# An antibody Fv against a carrier domain-containing protein

The site on this carrier domain-containing protein posed a mixed chemical problem: its helices exposed nonpolar side chains among acidic and polar residues. A binder had to cover the former without depriving the latter of water or hydrogen-bond partners.

Target sequence: MTSNEVEVKLIEVLQGIQSDSGYDGSGIVGTTCPLSNLEGFDSMLWPVAISMLADALDVNIPNDKNIFLSEDGKRPLNISESAAVVCEMVSRKENQG

Starting Fv: VH: QVQLVQSGAEVKKPGASVKVSCKASGYTFTRSVINWVRQAPGQGLEWMGEIYIEINITYYDEKFQGRVTMTRDTSISTAYMELSRLRSDDTAVYYCARLIPFPPPSRPYWGQGTTVTVSS VL: DIQMTQSPSFLSASVGDRVTITCRASQSVINDLAWYQQKPEKAPKRLIYKASNLESGVPSRFSGSGSGTEFTLTISSLQPEDFATYYCQQSYDPTSTFGQGTKLEIK

Folding the sequences together gives this model.
């Protein structure tokens, strides 16, 4: 699957979380930073978001890192960046078999 | 209506273990994160750890690493916290809480608290 | 662990006063900071989440501000029901920490 396909589904997941938390999710785009810009997205929700995304994509996604933070944990990622991380994680798991 | 109902008060001796239960109702338990927080008499709140119910992942505060185990049984919508090798300074009220505003309803809920008394 | 230090530990004030409580984190928590109110023998009640968002049903005299390492809870005009202990909580991945608390007493 492509990073763009992942991005579309991740936006939908985050829109659902915002809506369920009582916030407007209609302005979420690929350049949105969930940890910084989404009022309904508590930073502890990242494993829940991964679980929902895995369901939406019908794949397994590892829960071994926060996809909304850079590798050093110091910079919030935007949705396009997070989607690329997921795409890489899924590709590596497929290659390992 | 969301409820978190905890097991009753416990009196324990030093060196024993305690297991507190937290039964949830009124929301989708499997999608939630359950936090455990304690408060010793006259003291502040102390976060102990959390469990992600669906994926069964736990994170513990360093202070409790090696003594605490958090588990759940999704068939009865119940979370558990077990603290081993009890000491007198573990005397506290132990709360389970749903602090993250997801899944709906989007506000925090706390259990009623479980008093654990550790006395020699 | 990220350490959370509240200032002051005790505060004495009168009804109608403007009150400010500060919370300092040992490292950046971005905006993952909540404020809680606790009255004796009751479970804590969340007032503010993500540094500045007011919880539903909480009076508008409460407000939160700050980001990174310094955060402030403000009560614009203190009411009798506001005398309580206040805690900040960071929930920056992967663990959480409460501040030591600020006891707000009537003068």
């Amino acid at each position: 699957m492509t990073s763009n396909e992942v991005e579309v589904k991740l936006i939908e997941v985050l829109q659902g979380i915002q809506s369920d938390s009582g916030y407007d999710g209609s302005g979420i785009v690929g350049t949105t930073c969930p940890l910084s810009n989404l009022e309904g997205f508590d930073s502890m929700l990242w494993p829940v978001a991964i679980s929902m995304l895995a369901d939406a994509l019908d794949v397994n996604i590892p829960n071994d890192k926060n996809i909304f933070l850079s590798e050093d944990g110091k910079r919030p990622l935007n949705i396009s960046e997070s989607a690329a991380v997921v795409c890489e994680m899924v590709s590596r798991k497929e290659n390992q078999g | 209506q969301v409820q978190l109902v905890q097991s009753g008060a416990e009196v324990k001796k030093p060196g024993a273990s305690v297991k507190v239960s937290c039964k949830a109702s009124g929301y989708t338990f499997t999608r939630s994160v359950i936090n455990w927080v304690r408060q010793a008499p006259g003291q502040g709140l102390e976060w102990m750890g959390e469990i992600y119910i669906e994926i069964n992942i736990t994170y513990y505060d360093e202070k409790f690493q090696g003594r605490v185990t958090m588990t759940r049984d999704t068939s009865i919508s119940t979370a558990y916290m077990e603290l081993s090798r009890l000491r007198s300074d573990d005397t506290a009220v132990y709360y389970c809480a749903r602090l993250i505003p997801f899944p709906p309803p989007s506000r925090p809920y706390w259990g009623q608290g479980t008093t654990v008394t550790v006395s020699s | 662990d990220i350490q959370m230090t509240q200032s002051p530990s005790f505060l004495s004030a009168s009804v109608g006063d403007r009150v400010t409580i500060t919370c300092r984190a040992s490292q950046s928590v971005i905006n993952d900071l909540a404020w809680y109110q606790q009255k004796p023998e009751k479970a804590p009640k969340r007032l503010i989440y993500k540094a500045s968002n007011l919880e539903s049903g909480v009076p508008s005299r409460f407000s939160g501000s700050g980001s990174g390492t310094e955060f402030t809870l403000t009560i614009s005009s203190l009411q009798p029901e506001d005398f309580a202990t206040y805690y900040c909580q960071q929930s920056y991945d992967p663990t959480s920490t409460f501040g030591q608390g600020t006891k707000l007493e009537i003068k």

All structures were modelled, so every binding effect is a prediction rather than a measurement. Binder residues are marked VH or VL and numbered sequentially along each chain; unmarked residues belong to the target.

## VH Arg31→Leu/Ser106→Asp

This pair appeared detrimental to predicted binding, and the starting design was kept. VH Arg31 had formed a salt bridge with Asp55, and VH Ser106 a hydrogen bond to the Ser21 backbone. The candidate could not be placed reliably, so a poorer charge match to the acidic target remained conjecture.

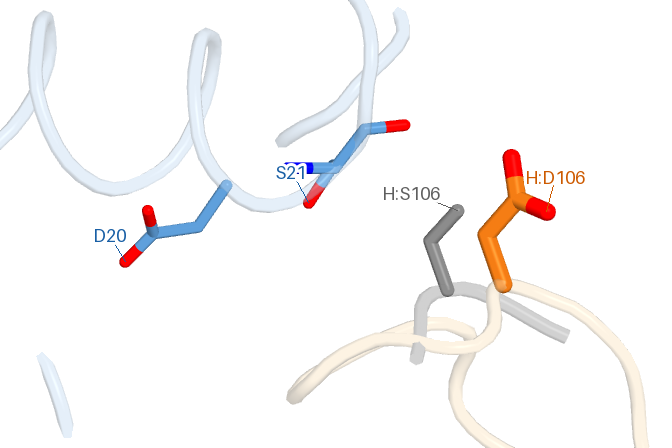
VH Ser106→Asp near Asp20 and Ser21, with the old side chain gray, the new one orange and target residues blue. Dashes in these pictures mark polar contacts in a single prediction; the discussion ignores those that don't recur across predictions.

## VH Ser32→Ala

Predicted affinity improved over the starting design, and the mutation was carried forward. Neither side chain held a steady target contact, suggesting an indirect effect. The binder shifted: VH Val33 met Met44, VH Tyr59 reached Pro47 and the Asn63 backbone, and VH Glu54 no longer lay near the like-charged Asp55.

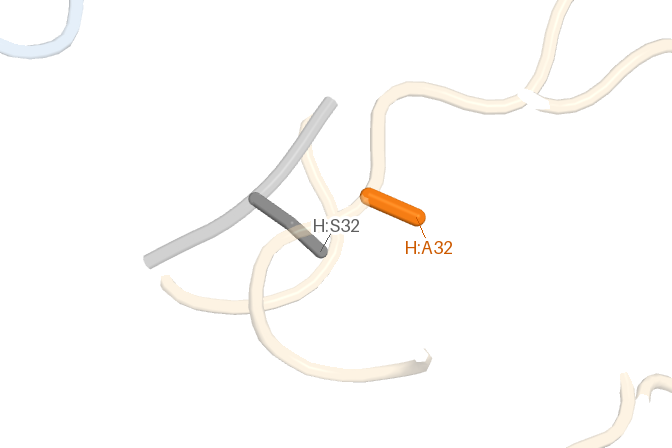
VH Ser32→Ala, with no target residue close enough to draw.

## VH Ala32→Ser/VL Tyr92→Gly

This candidate was predicted to associate less readily than the best design so far and was dropped. Glycine gave up the tyrosine's packing against Leu69 and its hydrogen bond to the Gly73 backbone. The binder also shifted, parting VH Val33 from Met44. Because the candidate reversed the preceding gain, the decline could not be assigned to glycine.

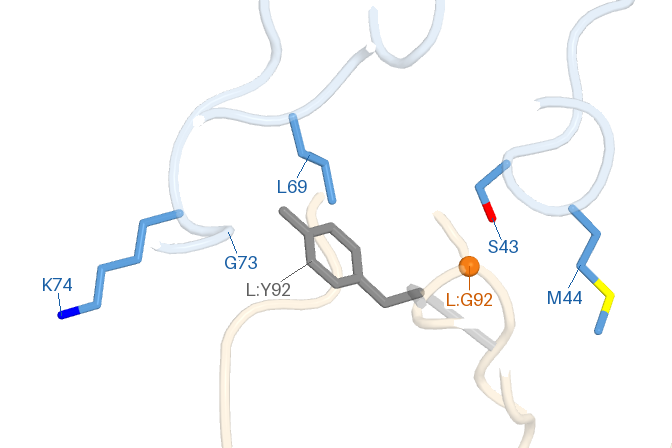
VL Tyr92→Gly with Ser43, Met44, Leu69 and Gly73.

## VH Leu99→Val/Pro105→His

With these mutations, the binder formed a stronger predicted interaction and became the best design so far. The smaller valine preserved contact with Met44, while histidine brought a polar ring to the fringe of Glu39 and Asp42, where proline had made no lasting contact. Neither mutation was tested alone.

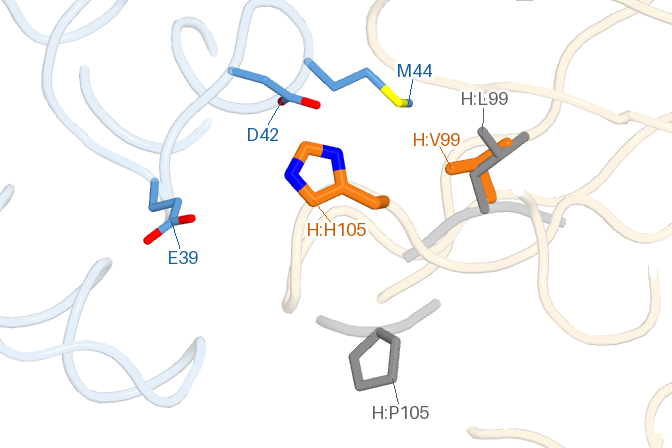
VH Leu99→Val/Pro105→His with Glu39, Asp42 and Met44.

## VH Ile55→Asn/Val99→Ile

This pair appeared strongly detrimental to predicted binding and was discarded. VH Ile55 had rested against Pro47 and Ser51, whereas asparagine offered only a hydrogen bond to Ser51. That bond may have repaid lost nonpolar contact poorly, although the bulkier VH Ile99, still against Met44, could also have contributed.

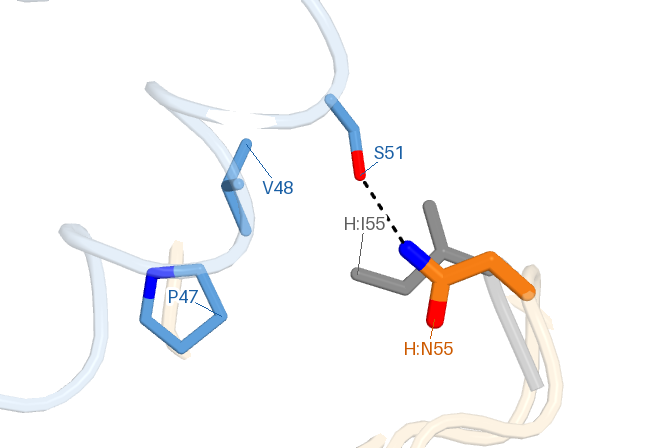
VH Ile55→Asn with Pro47, Val48 and Ser51.

## VH Tyr59→Glu/Val99→Thr

Computed affinity fell far below that of the best design so far, which was retained. VH Tyr59 had covered Trp46 and Pro47 and hydrogen-bonded to the Asn63 backbone, while VH Val99 had touched Met44. More polar replacements plausibly suited this nonpolar patch badly, but no dependable bound structure emerged to confirm it.

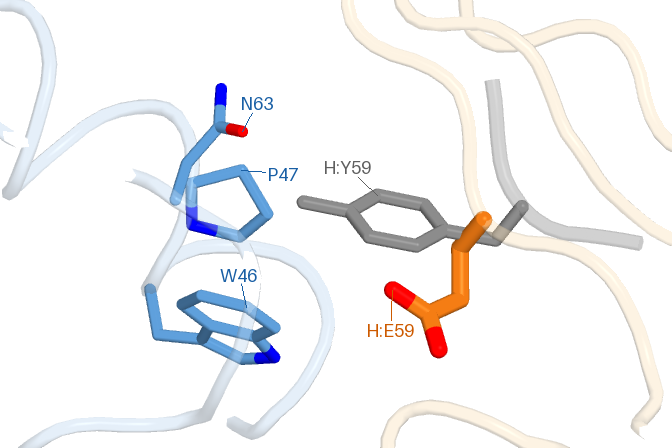
VH Tyr59→Glu with Trp46, Pro47 and Asn63.

## VH Pro104→His/VL Asp93→Val

This candidate was expected to bind less readily than the best design so far and was set aside. VH Pro104 had fitted against Gly40, Asp42 and Leu45, but histidine found no stable partner. VL residue 93 only grazed Leu69 in either form, making loss of the proline the likelier cause.

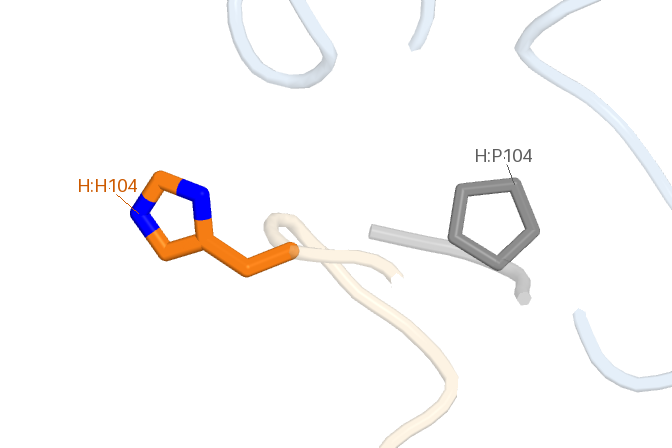
VH Pro104→His, with the old binder laid onto the new pose and no target residue near enough to draw.

## VL Ile30→Tyr/Tyr92→Gly

Carrying this pair, the binder made a stronger modelled interaction and became the best design so far. VL Tyr30 kept isoleucine's contact with Pro76, added a backbone-to-backbone hydrogen bond with Gly73, and covered Leu69, which VL Tyr92 had vacated. One aromatic ring thus seemed to take over from another. Elsewhere, VL Ser28 engaged Gly73, and VH Arg31 gained a salt bridge with Asp20.

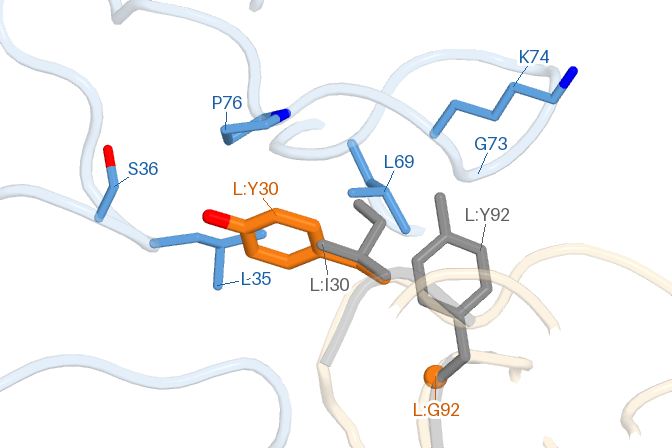
VL Ile30→Tyr/Tyr92→Gly near Leu69, Gly73 and Pro76, with the old binder laid onto the new pose.

## VL Lys50→Trp/Gly92→Leu

These mutations appeared severely harmful to computed binding and were not kept. Both enlarged previously marginal contacts: tryptophan lay against Glu39, Phe41 and Asp42, and leucine reached Leu69. However, the salt bridge from VH Arg31 to Asp20 disappeared. Replacing a positive charge with a bulky ring beside two carboxylates may also have outweighed the added packing.

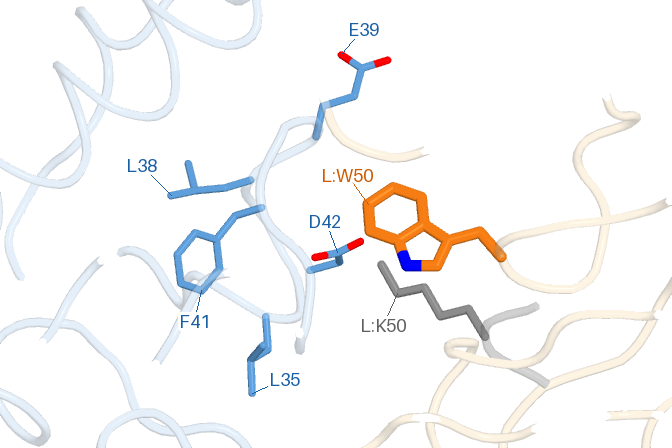
VL Lys50→Trp with Leu35, Glu39, Phe41 and Asp42.

## VL Ser91→Thr/Asp93→Gly

Predicted affinity rose above that of the best design so far, and both mutations were adopted. Threonine lost serine's faint contact with Ser43, glycine brushed Trp46, and VH Tyr59 gained a further hydrogen bond to Asn63. These small changes explained little, though removing a carboxylate near an acidic target may have helped.

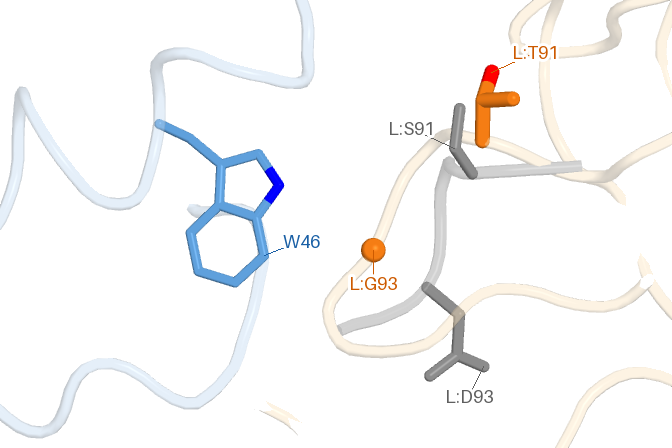
VL Ser91→Thr/Asp93→Gly with Trp46.

## VH Pro101→Phe/Phe102→Thr

This candidate was modelled to associate less readily than the best design so far and was dropped. The new phenylalanine extended proline's Leu45 contact to Met44 and Val48, but threonine abandoned the old ring's contacts with Ile17, Asp20 and Leu45. VH Pro104 also left Gly40, Phe41 and Asp42. The ring apparently could not do the same work one position earlier.

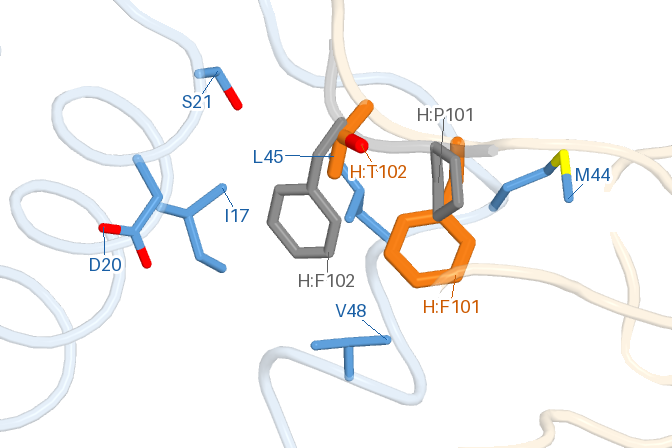
VH Pro101→Phe/Phe102→Thr with Ile17, Asp20, Met44, Leu45 and Val48.

## VH Pro101→Tyr/VL Tyr30→Val

With this pair, the predicted interaction was far weaker than that of the best design so far, which stood. VH Tyr101 reached Met44, Leu45 and Val48, but VL Val30 lost the contacts with Leu69, Gly73 and Pro76. Release of that target loop, removal of a shape-constraining proline, or both could have been responsible.

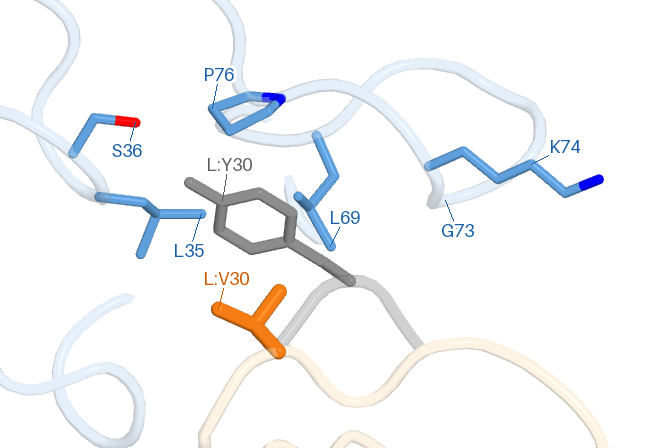
VL Tyr30→Val with Leu69, Gly73 and Pro76.

## VH Arg31→His/VL Asp32→Asn

These mutations appeared highly detrimental to predicted binding and were rejected. Asparagine preserved aspartate's hydrogen bond to Ser43, whereas histidine, shorter than arginine and mostly neutral, lost the salt bridge with Asp20. The missing ion pair was a plausible cause, although hydrogen bonds to Asn63 and Trp46 also vanished elsewhere.

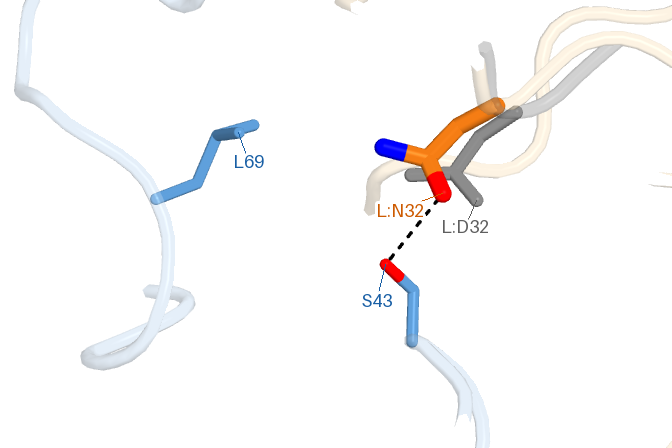
VL Asp32→Asn with Ser43 and Leu69.

## VL Glu55→Asp/Pro94→Lys

Computed affinity showed no clear departure from the best design so far, so neither mutation was adopted. VL residue 55 had no steady target contact in either form. Lysine exchanged proline's packing against Trp46 for contact with Asp64, possibly an even trade.

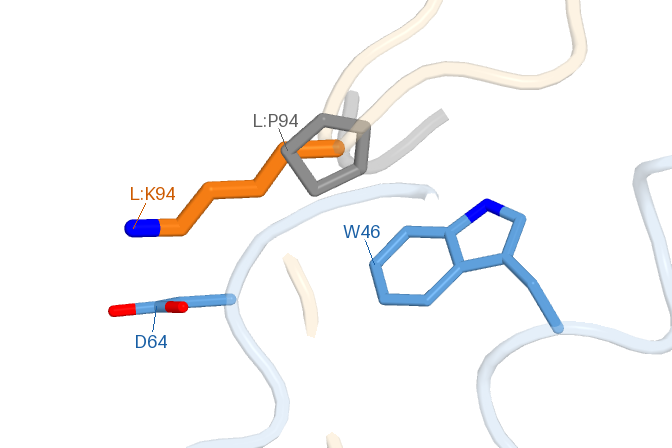
VL Pro94→Lys with Trp46 and Asp64.

## VL Gly93→Glu

This candidate was predicted to bind far less readily than the best design so far and was discarded. Glycine had skimmed Trp46; glutamate merely brushed Ser43. Meanwhile, VL Tyr30 left Leu69 and VH Tyr59 lost a hydrogen bond to Asn63. Added charge, added bulk or reduced backbone freedom may therefore have unsettled the wider interface.

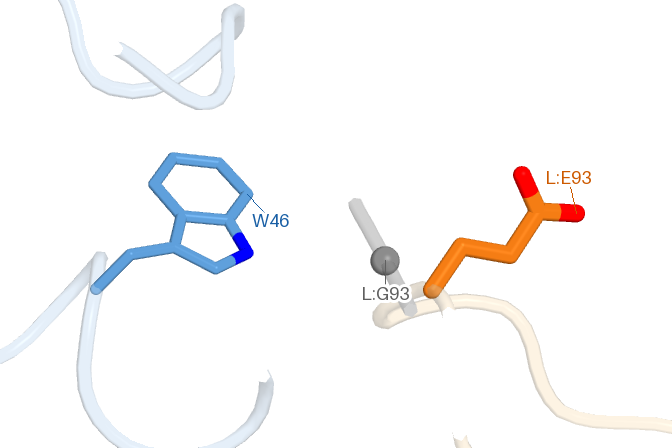
VL Gly93→Glu with Trp46.

## The resulting design and the site's preferences

The best design overall combined VH Ser32→Ala/Leu99→Val/Pro105→His with VL Ile30→Tyr/Ser91→Thr/Tyr92→Gly/Asp93→Gly. Its interface was modelled with confidence, and its predicted binding was far better than that of the start.

Final Fv: VH: QVQLVQSGAEVKKPGASVKVSCKASGYTFTRAVINWVRQAPGQGLEWMGEIYIEINITYYDEKFQGRVTMTRDTSISTAYMELSRLRSDDTAVYYCARVIPFPPHSRPYWGQGTTVTVSS VL: DIQMTQSPSFLSASVGDRVTITCRASQSVYNDLAWYQQKPEKAPKRLIYKASNLESGVPSRFSGSGSGTEFTLTISSLQPEDFATYYCQQTGGPTSTFGQGTKLEIK

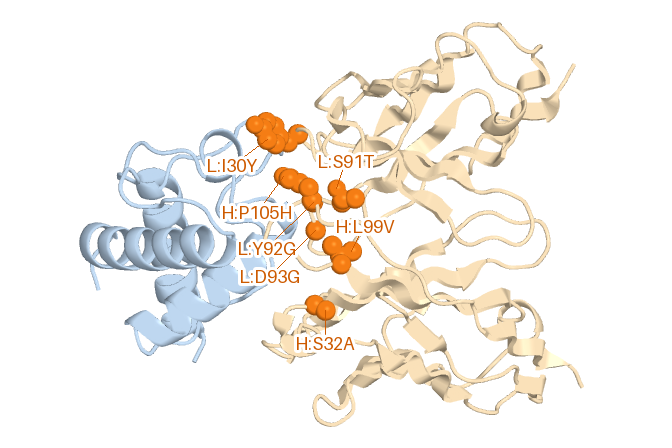
The final complex, with the target pale blue, the binder pale orange and side chains that differ from the start as orange spheres.

The predictions favored nonpolar and aromatic cover for the helix from Met44 to Val48, supplied by VH Val33, VH Tyr52, VH Ile55, VH Tyr59 and VH Val99. Alongside it, they favored the ring of VH Phe102 against Ile17 and Leu45, with prolines at VH 101 and 104. Around this core, the preferred design placed aromatic VL Tyr30 against Leu69 and Pro76, cationic VH Arg31 beside Asp20, and hydrogen-bonding VL Asp32 at Ser43.

Single mutations supported alanine over serine at VH 32 and glycine over glutamate at VL 93, although neither position made substantial contact. Paired mutations argued, less directly, against polar replacements on the nonpolar patch, added negative charge, and bulky residues that gained local packing while established contacts were lost elsewhere.